Shaping a nanobody against an Exophiala stress-response protein

The starting design is a nanobody whose binding loops sit against a helix, loop and strand of its target, a stress-response A/B barrel domain-containing protein from Exophiala. All structures and outcomes here are computational predictions, and none has been measured.

Target sequence, possibly a single domain: MFRFRPEITQEHKDTFQRELKKLKNLSCVKDHRLLVGGPSVTDPISRSQGYHYCLVSYHHNLKALEEYQASKEHHEVTSKFMWPFIDNVCRFDFEVSPEDEYMVSNVTRGFGQESLTSSDSGSVNNST

Starting nanobody: EVQLVESGGGLVQPGGSLRLSCAASDYNFILYVMGWYRQAPGKGREFVAAIVDNGTADYADSVKGRFTISRDNSKNTVYLQMNSLRAEDTAVYYCAARHTDYDFRRYWGQGTQVTVSS

Predicted starting complex, target first:
Amino acid sequence: MFRFRPEITQEHKDTFQRELKKLKNLSCVKDHRLLVGGPSVTDPISRSQGYHYCLVSYHHNLKALEEYQASKEHHEVTSKFMWPFIDNVCRFDFEVSPEDEYMVSNVTRGFGQESLTSSDSGSVNNST
Amino acid sequence: EVQLVESGGGLVQPGGSLRLSCAASDYNFILYVMGWYRQAPGKGREFVAAIVDNGTADYADSVKGRFTISRDNSKNTVYLQMNSLRAEDTAVYYCAARHTDYDFRRYWGQGTQVTVSS
């Protein structure tokens, strides 16, 4: 979750969101599943505490998450469009339990493809 | 935990210049976003400037074109060059650091006084 300083322009935030979405193409991102949401639609909006943008990304395991966070592409986008401009950032990483993995698996398995039973624990990341 | 020590504050006339320095005590200095904040008497602490390891920087609108943030990664030091100083720039200036890979907590120096007086 990202909280920009109040004076940061909408144009800058739009550019950040667009460039951050390109990280979905990294091989360490599971099935191109990287979402960047914002501005917040929380009601009342003050419950967002100024965090108007959020990334949610999916990774096969903790090693893939580490590769994502250490990647050149991640460093370049965060250094150029995020770190000098934010007031705060919050990150929450968790492992998806085996019984819930079906909710983050490839949904094309219903079209005659082989069943995609994940053998890896997925992870969900809602920050940079 | 990073420790930050500011220096270079003082009394200066309007239109004058000062250079602030901040020494950081962590060998992983390149992993920090470095910045300067200021607090005038009776006011909240306000953003002045920030810089990342590759030199990408941002400034408060009130200081753009007058102030320059820079860093020397070999010396674990961040600088604020302040030119064309005004009475409104009178404040305590704080060095700030945030680790980009760890707890994201902002660490603060003790501050250095800058006084612009005619």

Numbering runs sequentially along each chain. Binder Val33 in CDR1, Val52 in CDR2, and Arg98, Thr100 and Phe104 in CDR3 gather around target Trp83. CDR2 also covers target Pro84 and reaches the neighboring helix, while framework Phe47 rests against target Arg5. Each candidate adds mutations to the template, the best nanobody so far.

Candidate 1. What does Ala50Asn + Ala57Asn do?

Result: It ranks far worse, and the template stays. Both alanines lie by target Pro84, Ala57 only grazing it. The mutant cannot be placed reliably, so crowding by the larger, polar asparagines is only a guess.

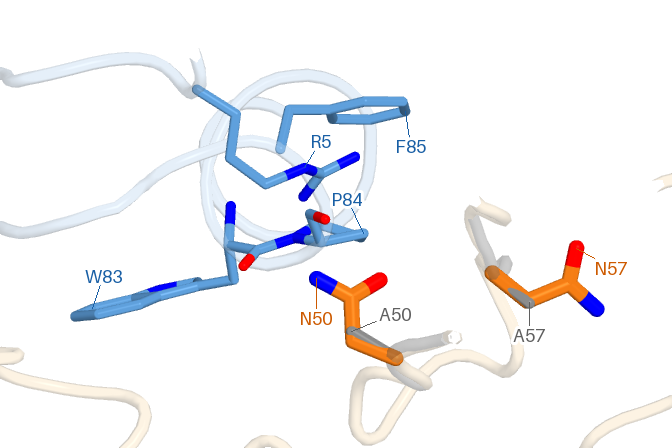
Ala50Asn + Ala57Asn overlaid on the template's pose near target Pro84 and Phe85, with old side chains gray, new ones orange and target residues blue. Each close-up shows one of several predicted models, with close polar atoms joined by dashes; only those that persist from model to model count as bonds in the text.

Candidate 2. How does Arg98Tyr + Thr100Ser fare?

Result: The pair is predicted to be very harmful and is dropped. Both original residues touch target Trp83, and Arg98 hydrogen-bonds to target Asn88 and the Asp87 backbone. No dependable complex emerges, perhaps because tyrosine cannot reproduce those bonds.

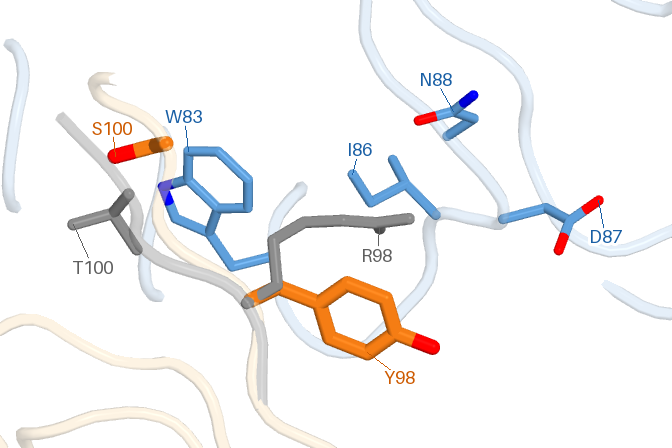
Arg98Tyr + Thr100Ser on the template's pose, beside target Trp83, Asp87 and Asn88.

Candidate 3. Where does Val52Met + Phe104Tyr + Arg106Lys rank?

Result: Far worse, leaving the template unchanged. Binder Val52 lies against target Ser79, Trp83 and Pro84, Phe104 meets target Trp83, Val89 and Arg91, and Arg106 hydrogen-bonds to the target's Asp87 backbone. The mutant's placement is uncertain, and no single mutation can be blamed.

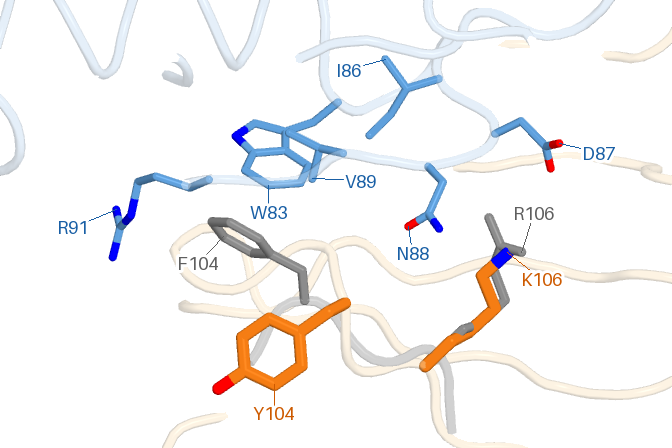
Phe104Tyr + Arg106Lys on the template's pose, with target Trp83, Asp87 and Val89.

Candidate 4. What follows from Val33Ile + Asp58Gln?

Result: It is much inferior by the score and is discarded. Isoleucine adds bulk beside target Trp83, and neutral glutamine cannot keep Asp58's salt bridge to target Arg5. Either could matter, but the new contacts are unresolved.

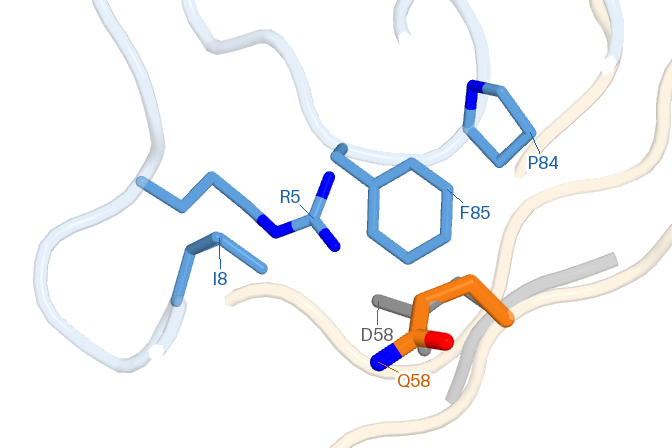
Asp58Gln near target Arg5, Pro84 and Phe85.

Candidate 5. How does Thr100Ser + Arg106Thr compare?

Result: It ranks far worse and is set aside. No trustworthy arrangement is found. Serine removes a methyl group near target Trp83, and threonine is probably too short to replace arginine's bond to the target's Asp87 backbone.

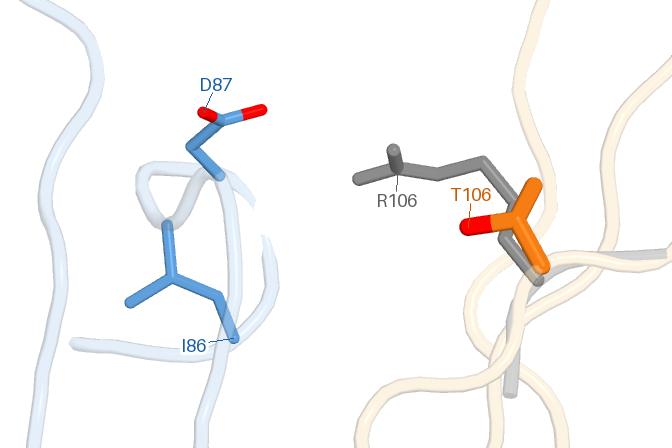
Arg106Thr on the template's pose, by target Ile86 and Asp87.

Candidate 6. What happens with Ala50Arg + Asp58Phe?

Result: Considerable harm is predicted, so the template stands. The mutations exchange an acid near target Arg5 for an aromatic ring and put a long, positive side chain beside target Pro84. Crowding and repulsion are plausible, though there is no reliable structure to check.

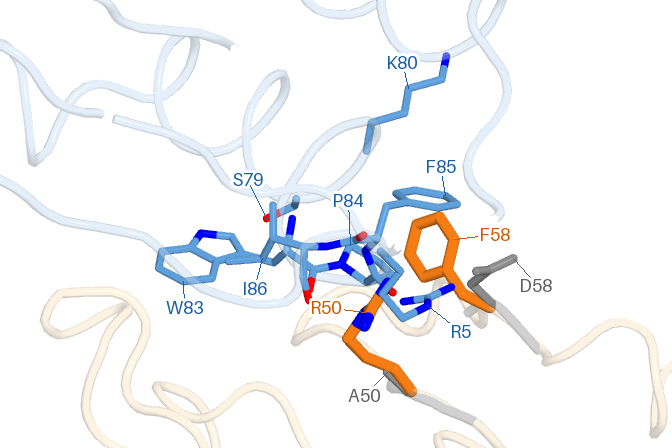
Ala50Arg + Asp58Phe on the template's pose, near target Arg5, Pro84 and Phe85.

Candidate 7. What does Ala57Thr + Asp58Ser do?

Result: It ranks better and becomes the template. Binder Ser58 trades the salt bridge for hydrogen bonds to target Arg5 and the Pro84 backbone, keeping the packing against Pro84 and Phe85. Binder Thr57 only brushes those last two residues. A small hydroxyl may suit this spot because it can both donate and accept hydrogen bonds, although neither mutation is tested alone.

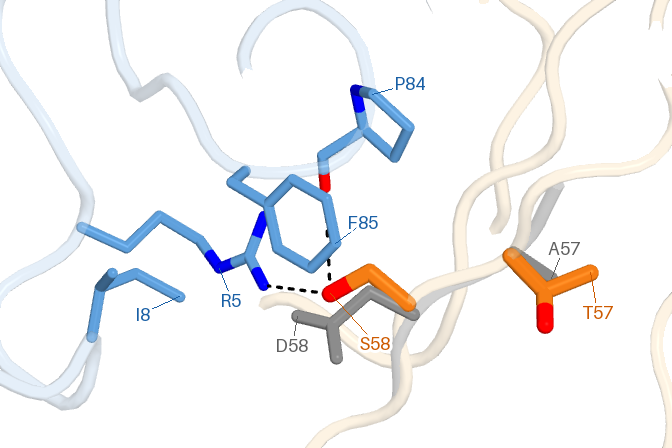
Ala57Thr + Asp58Ser with target Arg5, Pro84 and Phe85.

Candidate 8. How does Val52Tyr + Phe104Tyr fare?

Result: By the score it is far inferior, and neither mutation is kept. Both original residues touch target Trp83. Position 104 gains only a hydroxyl while position 52 gains a whole ring, making the latter the likelier obstacle, but the mutant's orientation is unsettled.

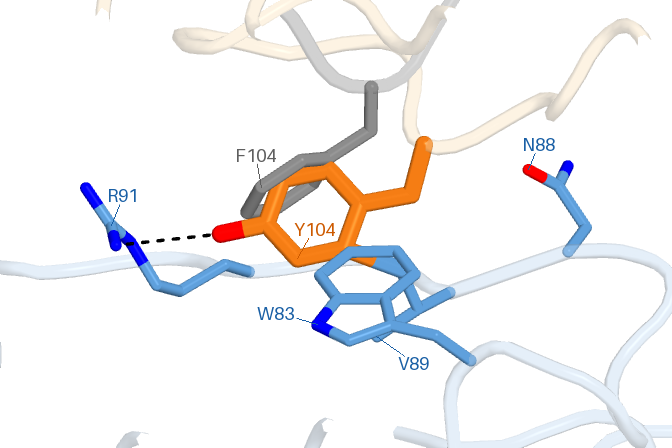
Phe104Tyr beside target Trp83, Val89 and Arg91.

Candidate 9. What comes of Val52Tyr + Thr56Ile?

Result: This pair also ranks far worse and is dropped. In the template, binder Thr56 lies against target Lys80, Pro84 and Phe85, and the mutant yields no credible complex to compare. Tyrosine at binder position 52 recurs, suggesting limited room there.

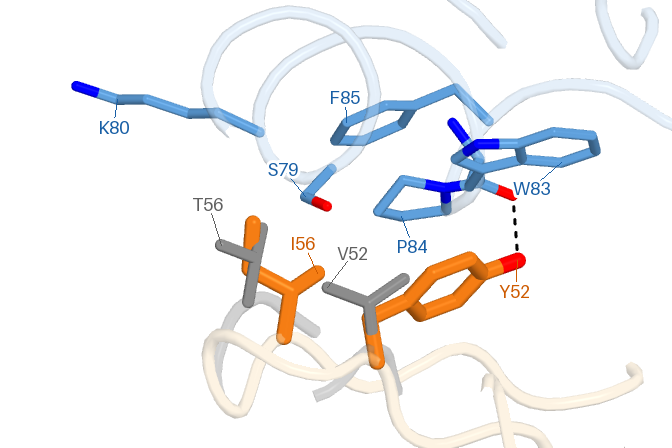
Val52Tyr + Thr56Ile near target Ser79, Lys80 and Pro84.

Candidate 10. What is the effect of Asp53Lys + Thr100Ile?

Result: It is predicted to be strongly harmful, and the template holds. Binder Asp53 hydrogen-bonds to target His75, and Thr100 touches target Trp83. Replacing a short acid with a long base may break that bond, though the mutant cannot be positioned with assurance.

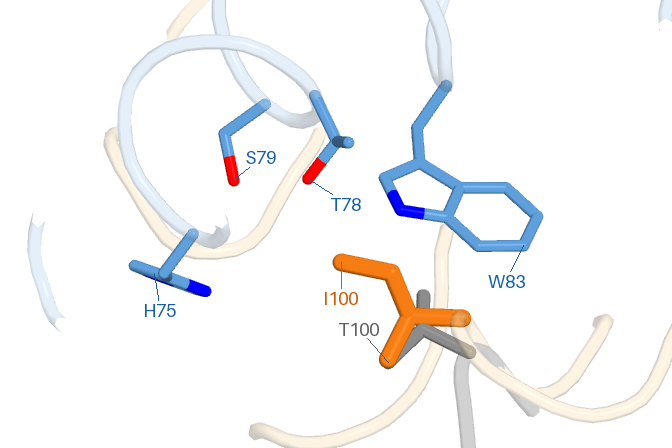
Thr100Ile on the template's pose, with target His75, Ser79 and Trp83.

Candidate 11. How does Thr56Tyr + Phe104Tyr compare?

Result: Superior by the score, it is the new template. Binder Tyr56 gives up target Pro84 and Phe85 to lie along helix residues Glu76, Ser79 and Lys80, hydrogen-bonding to Glu76. Binder Tyr104 keeps phenylalanine's contacts and adds target Thr128, while Val52 loses target Trp83. The helix contacts may explain the gain. Since Phe104Tyr is accommodated here, its companions probably caused the losses in candidates 3 and 8.

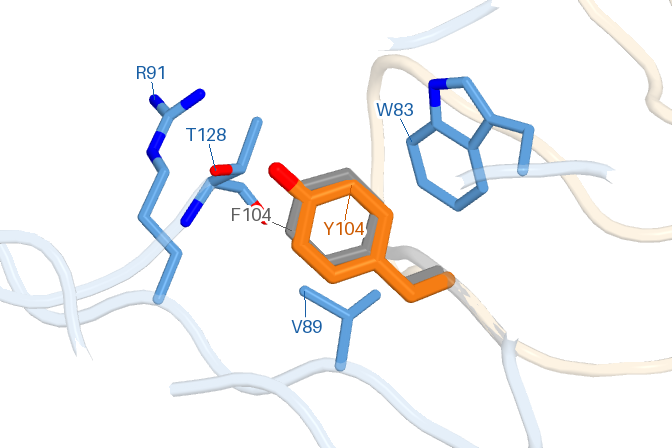
Phe104Tyr with target Trp83, Val89, Arg91 and Thr128.

Candidate 12. Where does Val52Met + Tyr104Trp + Arg106Phe rank?

Result: Much worse, so it is not adopted. The nanobody sits differently, with position 52 moving from target Ser79 and Pro84 to His75. Binder Trp104 still meets target Trp83, Val89 and Arg91. Binder Phe106 rests on target Trp83 and Pro84, but its ring cannot supply arginine's hydrogen bond, which may help fix the orientation.

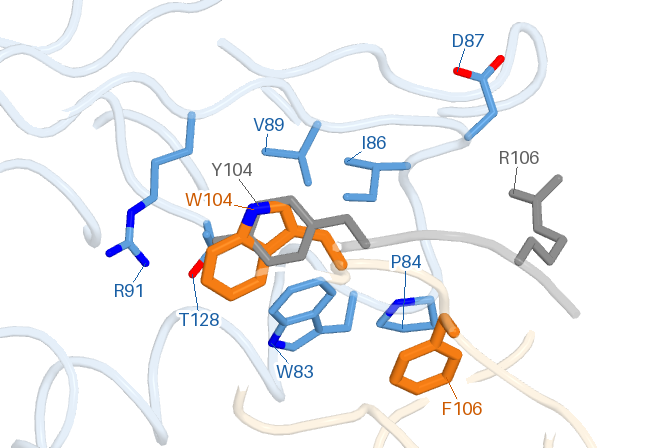
Tyr104Trp + Arg106Phe near target Trp83, Pro84, Asp87 and Val89.

Candidate 13. What happens with Leu31Asp + Thr100Arg + Tyr102Arg?

Result: The set is predicted to be helpful, and all three enter the template. Binder Arg100 keeps threonine's contact with target Trp83, reaches His75 and hydrogen-bonds to Thr78 and Ser79. Its long stem and polar tip seem suited to spanning ring and helix. Binder Tyr104 loses target Thr128. Binder positions 31 and 102 make no lasting contact before or after, but could contribute indirectly.

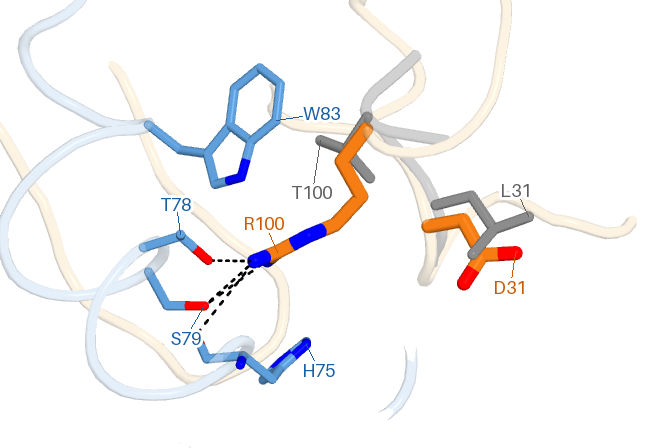
Leu31Asp + Thr100Arg with target His75, Thr78, Ser79 and Trp83.

Candidate 14. What follows from Tyr56His + Arg98Phe + Arg100Val?

Result: It ranks far worse and is discarded. In an altered orientation, binder His56 meets target Lys72 instead of Glu76. Binder Phe98 and Val100 still touch target Trp83 but lack the arginines' hydrogen bonds, suggesting that nonpolar contact alone is insufficient.

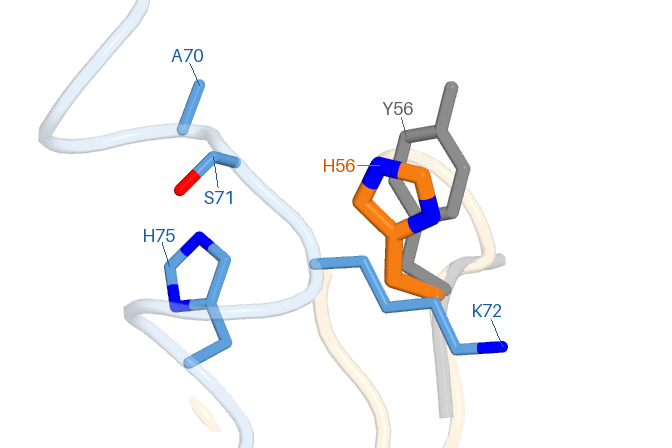
Tyr56His near target Lys72 and His75, with the template overlaid on the new pose.

Candidate 15. How does Val52Ala + Arg106His fare?

Result: It is greatly inferior by the score, and the template remains. The nanobody shifts, taking Ala52 from target Ser79 and Pro84 to His75. Binder His106 bonds to the target backbone at Trp83 instead of Asp87. The shorter side chains may be unable to hold the earlier arrangement.

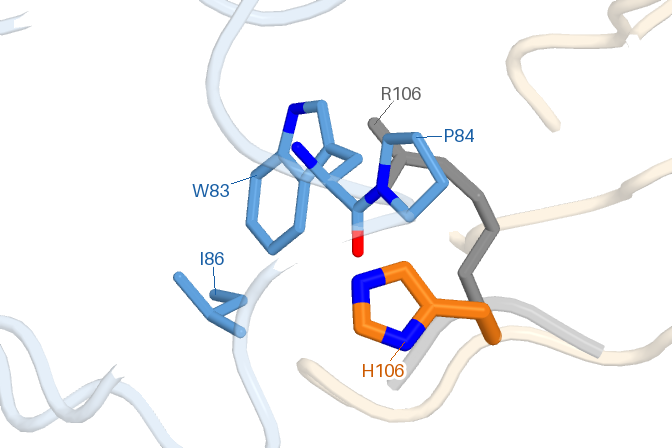
Arg106His by target Trp83 and Pro84, with the template overlaid on the new pose.

Candidate 16. What does Val52Tyr + Tyr104Phe do?

Result: It is predicted to be very harmful and is dropped. No convincing complex is modelled. Phenylalanine at position 104 fits against target Trp83 and Val89 in earlier templates, so suspicion again falls on binder Tyr52.

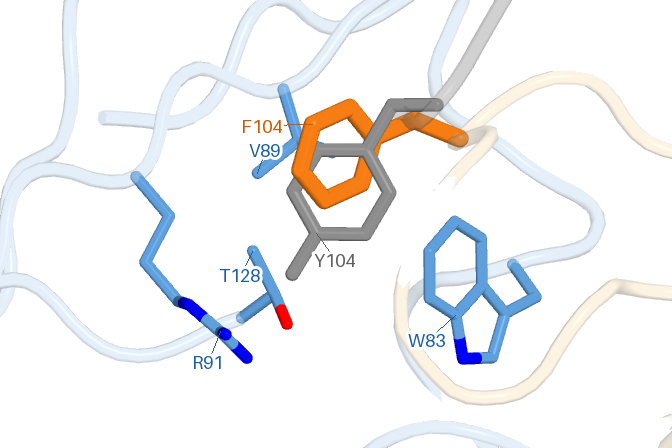
Tyr104Phe beside target Trp83, Val89 and Arg91.

Candidate 17. What comes of Asp53Thr + Tyr56Phe + Ser58Gln?

Result: It ranks much worse, leaving the template in place. Binder Phe56 and Gln58 retain much of the packing, but hydrogen bonds to target His75, Glu76, Arg5 and the Pro84 backbone disappear. A new salt bridge from binder Arg106 to target Asp87 apparently cannot compensate.

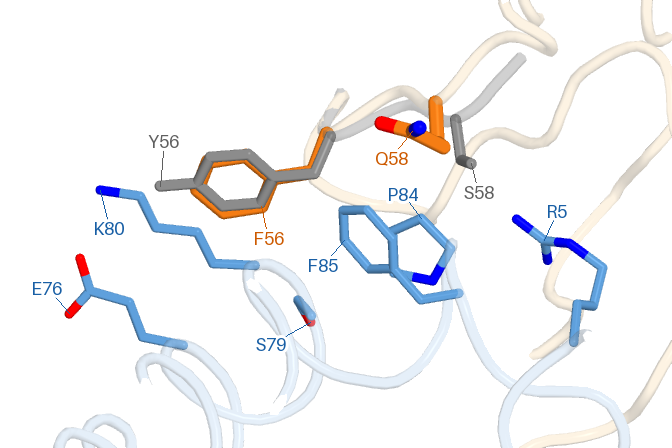
Tyr56Phe + Ser58Gln with target Arg5, Glu76, Lys80 and Pro84.

Candidate 18. How does Asp53Ser + Ser58Leu + Arg100Ser compare?

Result: Far inferior by the score, it is not kept. The nanobody repositions, neither new serine holds a contact, and Leu58 leaves target Arg5, Pro84 and Phe85 for Lys72, His75 and Glu76. Lost polar anchors may account for the move.

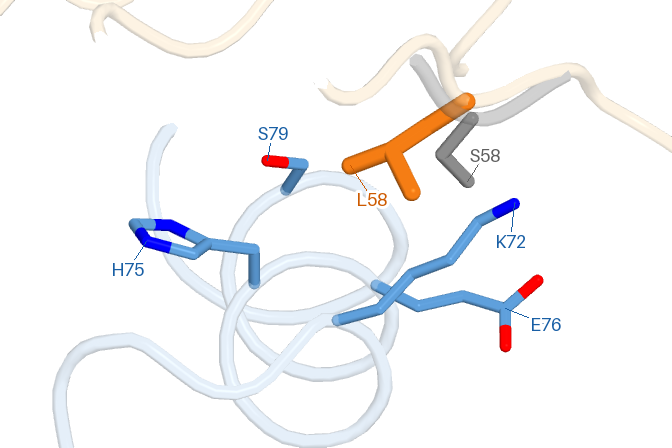
Ser58Leu near target Lys72, His75 and Glu76, with the template overlaid on the new pose.

The best design is candidate 13, which ranks far better than the start and has a confidently modelled interface. It carries Leu31Asp + Thr56Tyr + Ala57Thr + Asp58Ser + Thr100Arg + Tyr102Arg + Phe104Tyr.

Final nanobody: EVQLVESGGGLVQPGGSLRLSCAASDYNFIDYVMGWYRQAPGKGREFVAAIVDNGYTSYADSVKGRFTISRDNSKNTVYLQMNSLRAEDTAVYYCAARHRDRDYRRYWGQGTQVTVSS

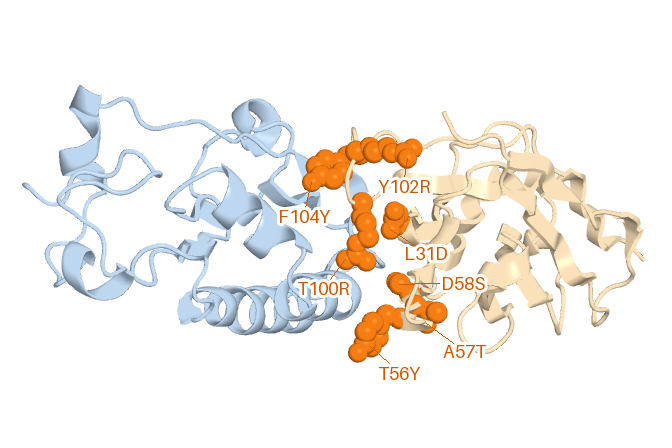
The final complex, with the target pale blue, the binder pale orange and side chains that differ from the start as orange spheres.

The predictions favor a binder that packs around target Trp83 and Pro84, using compact Val33, Ala50 and Val52 and an aromatic ring at position 104, with Phe47 against target Arg5. Around that patch they favor hydrogen bonds from side chains of suitable reach: Asp53 to target His75, Tyr56 to target Glu76, and small Ser58 to target Arg5 and the Pro84 backbone. Long arginines complete the interface, Arg100 reaching target Thr78 and Ser79, Arg98 target Asn88, and both Arg98 and Arg106 the target's Asp87 backbone.

Because the mutations come in groups, these individual preferences are inferences. With that caution, the predictions argue against enlarging binder position 50, replacing Val52 with something larger or smaller, exchanging the contacting arginines, or giving up CDR2's hydrogen bonds for packing alone.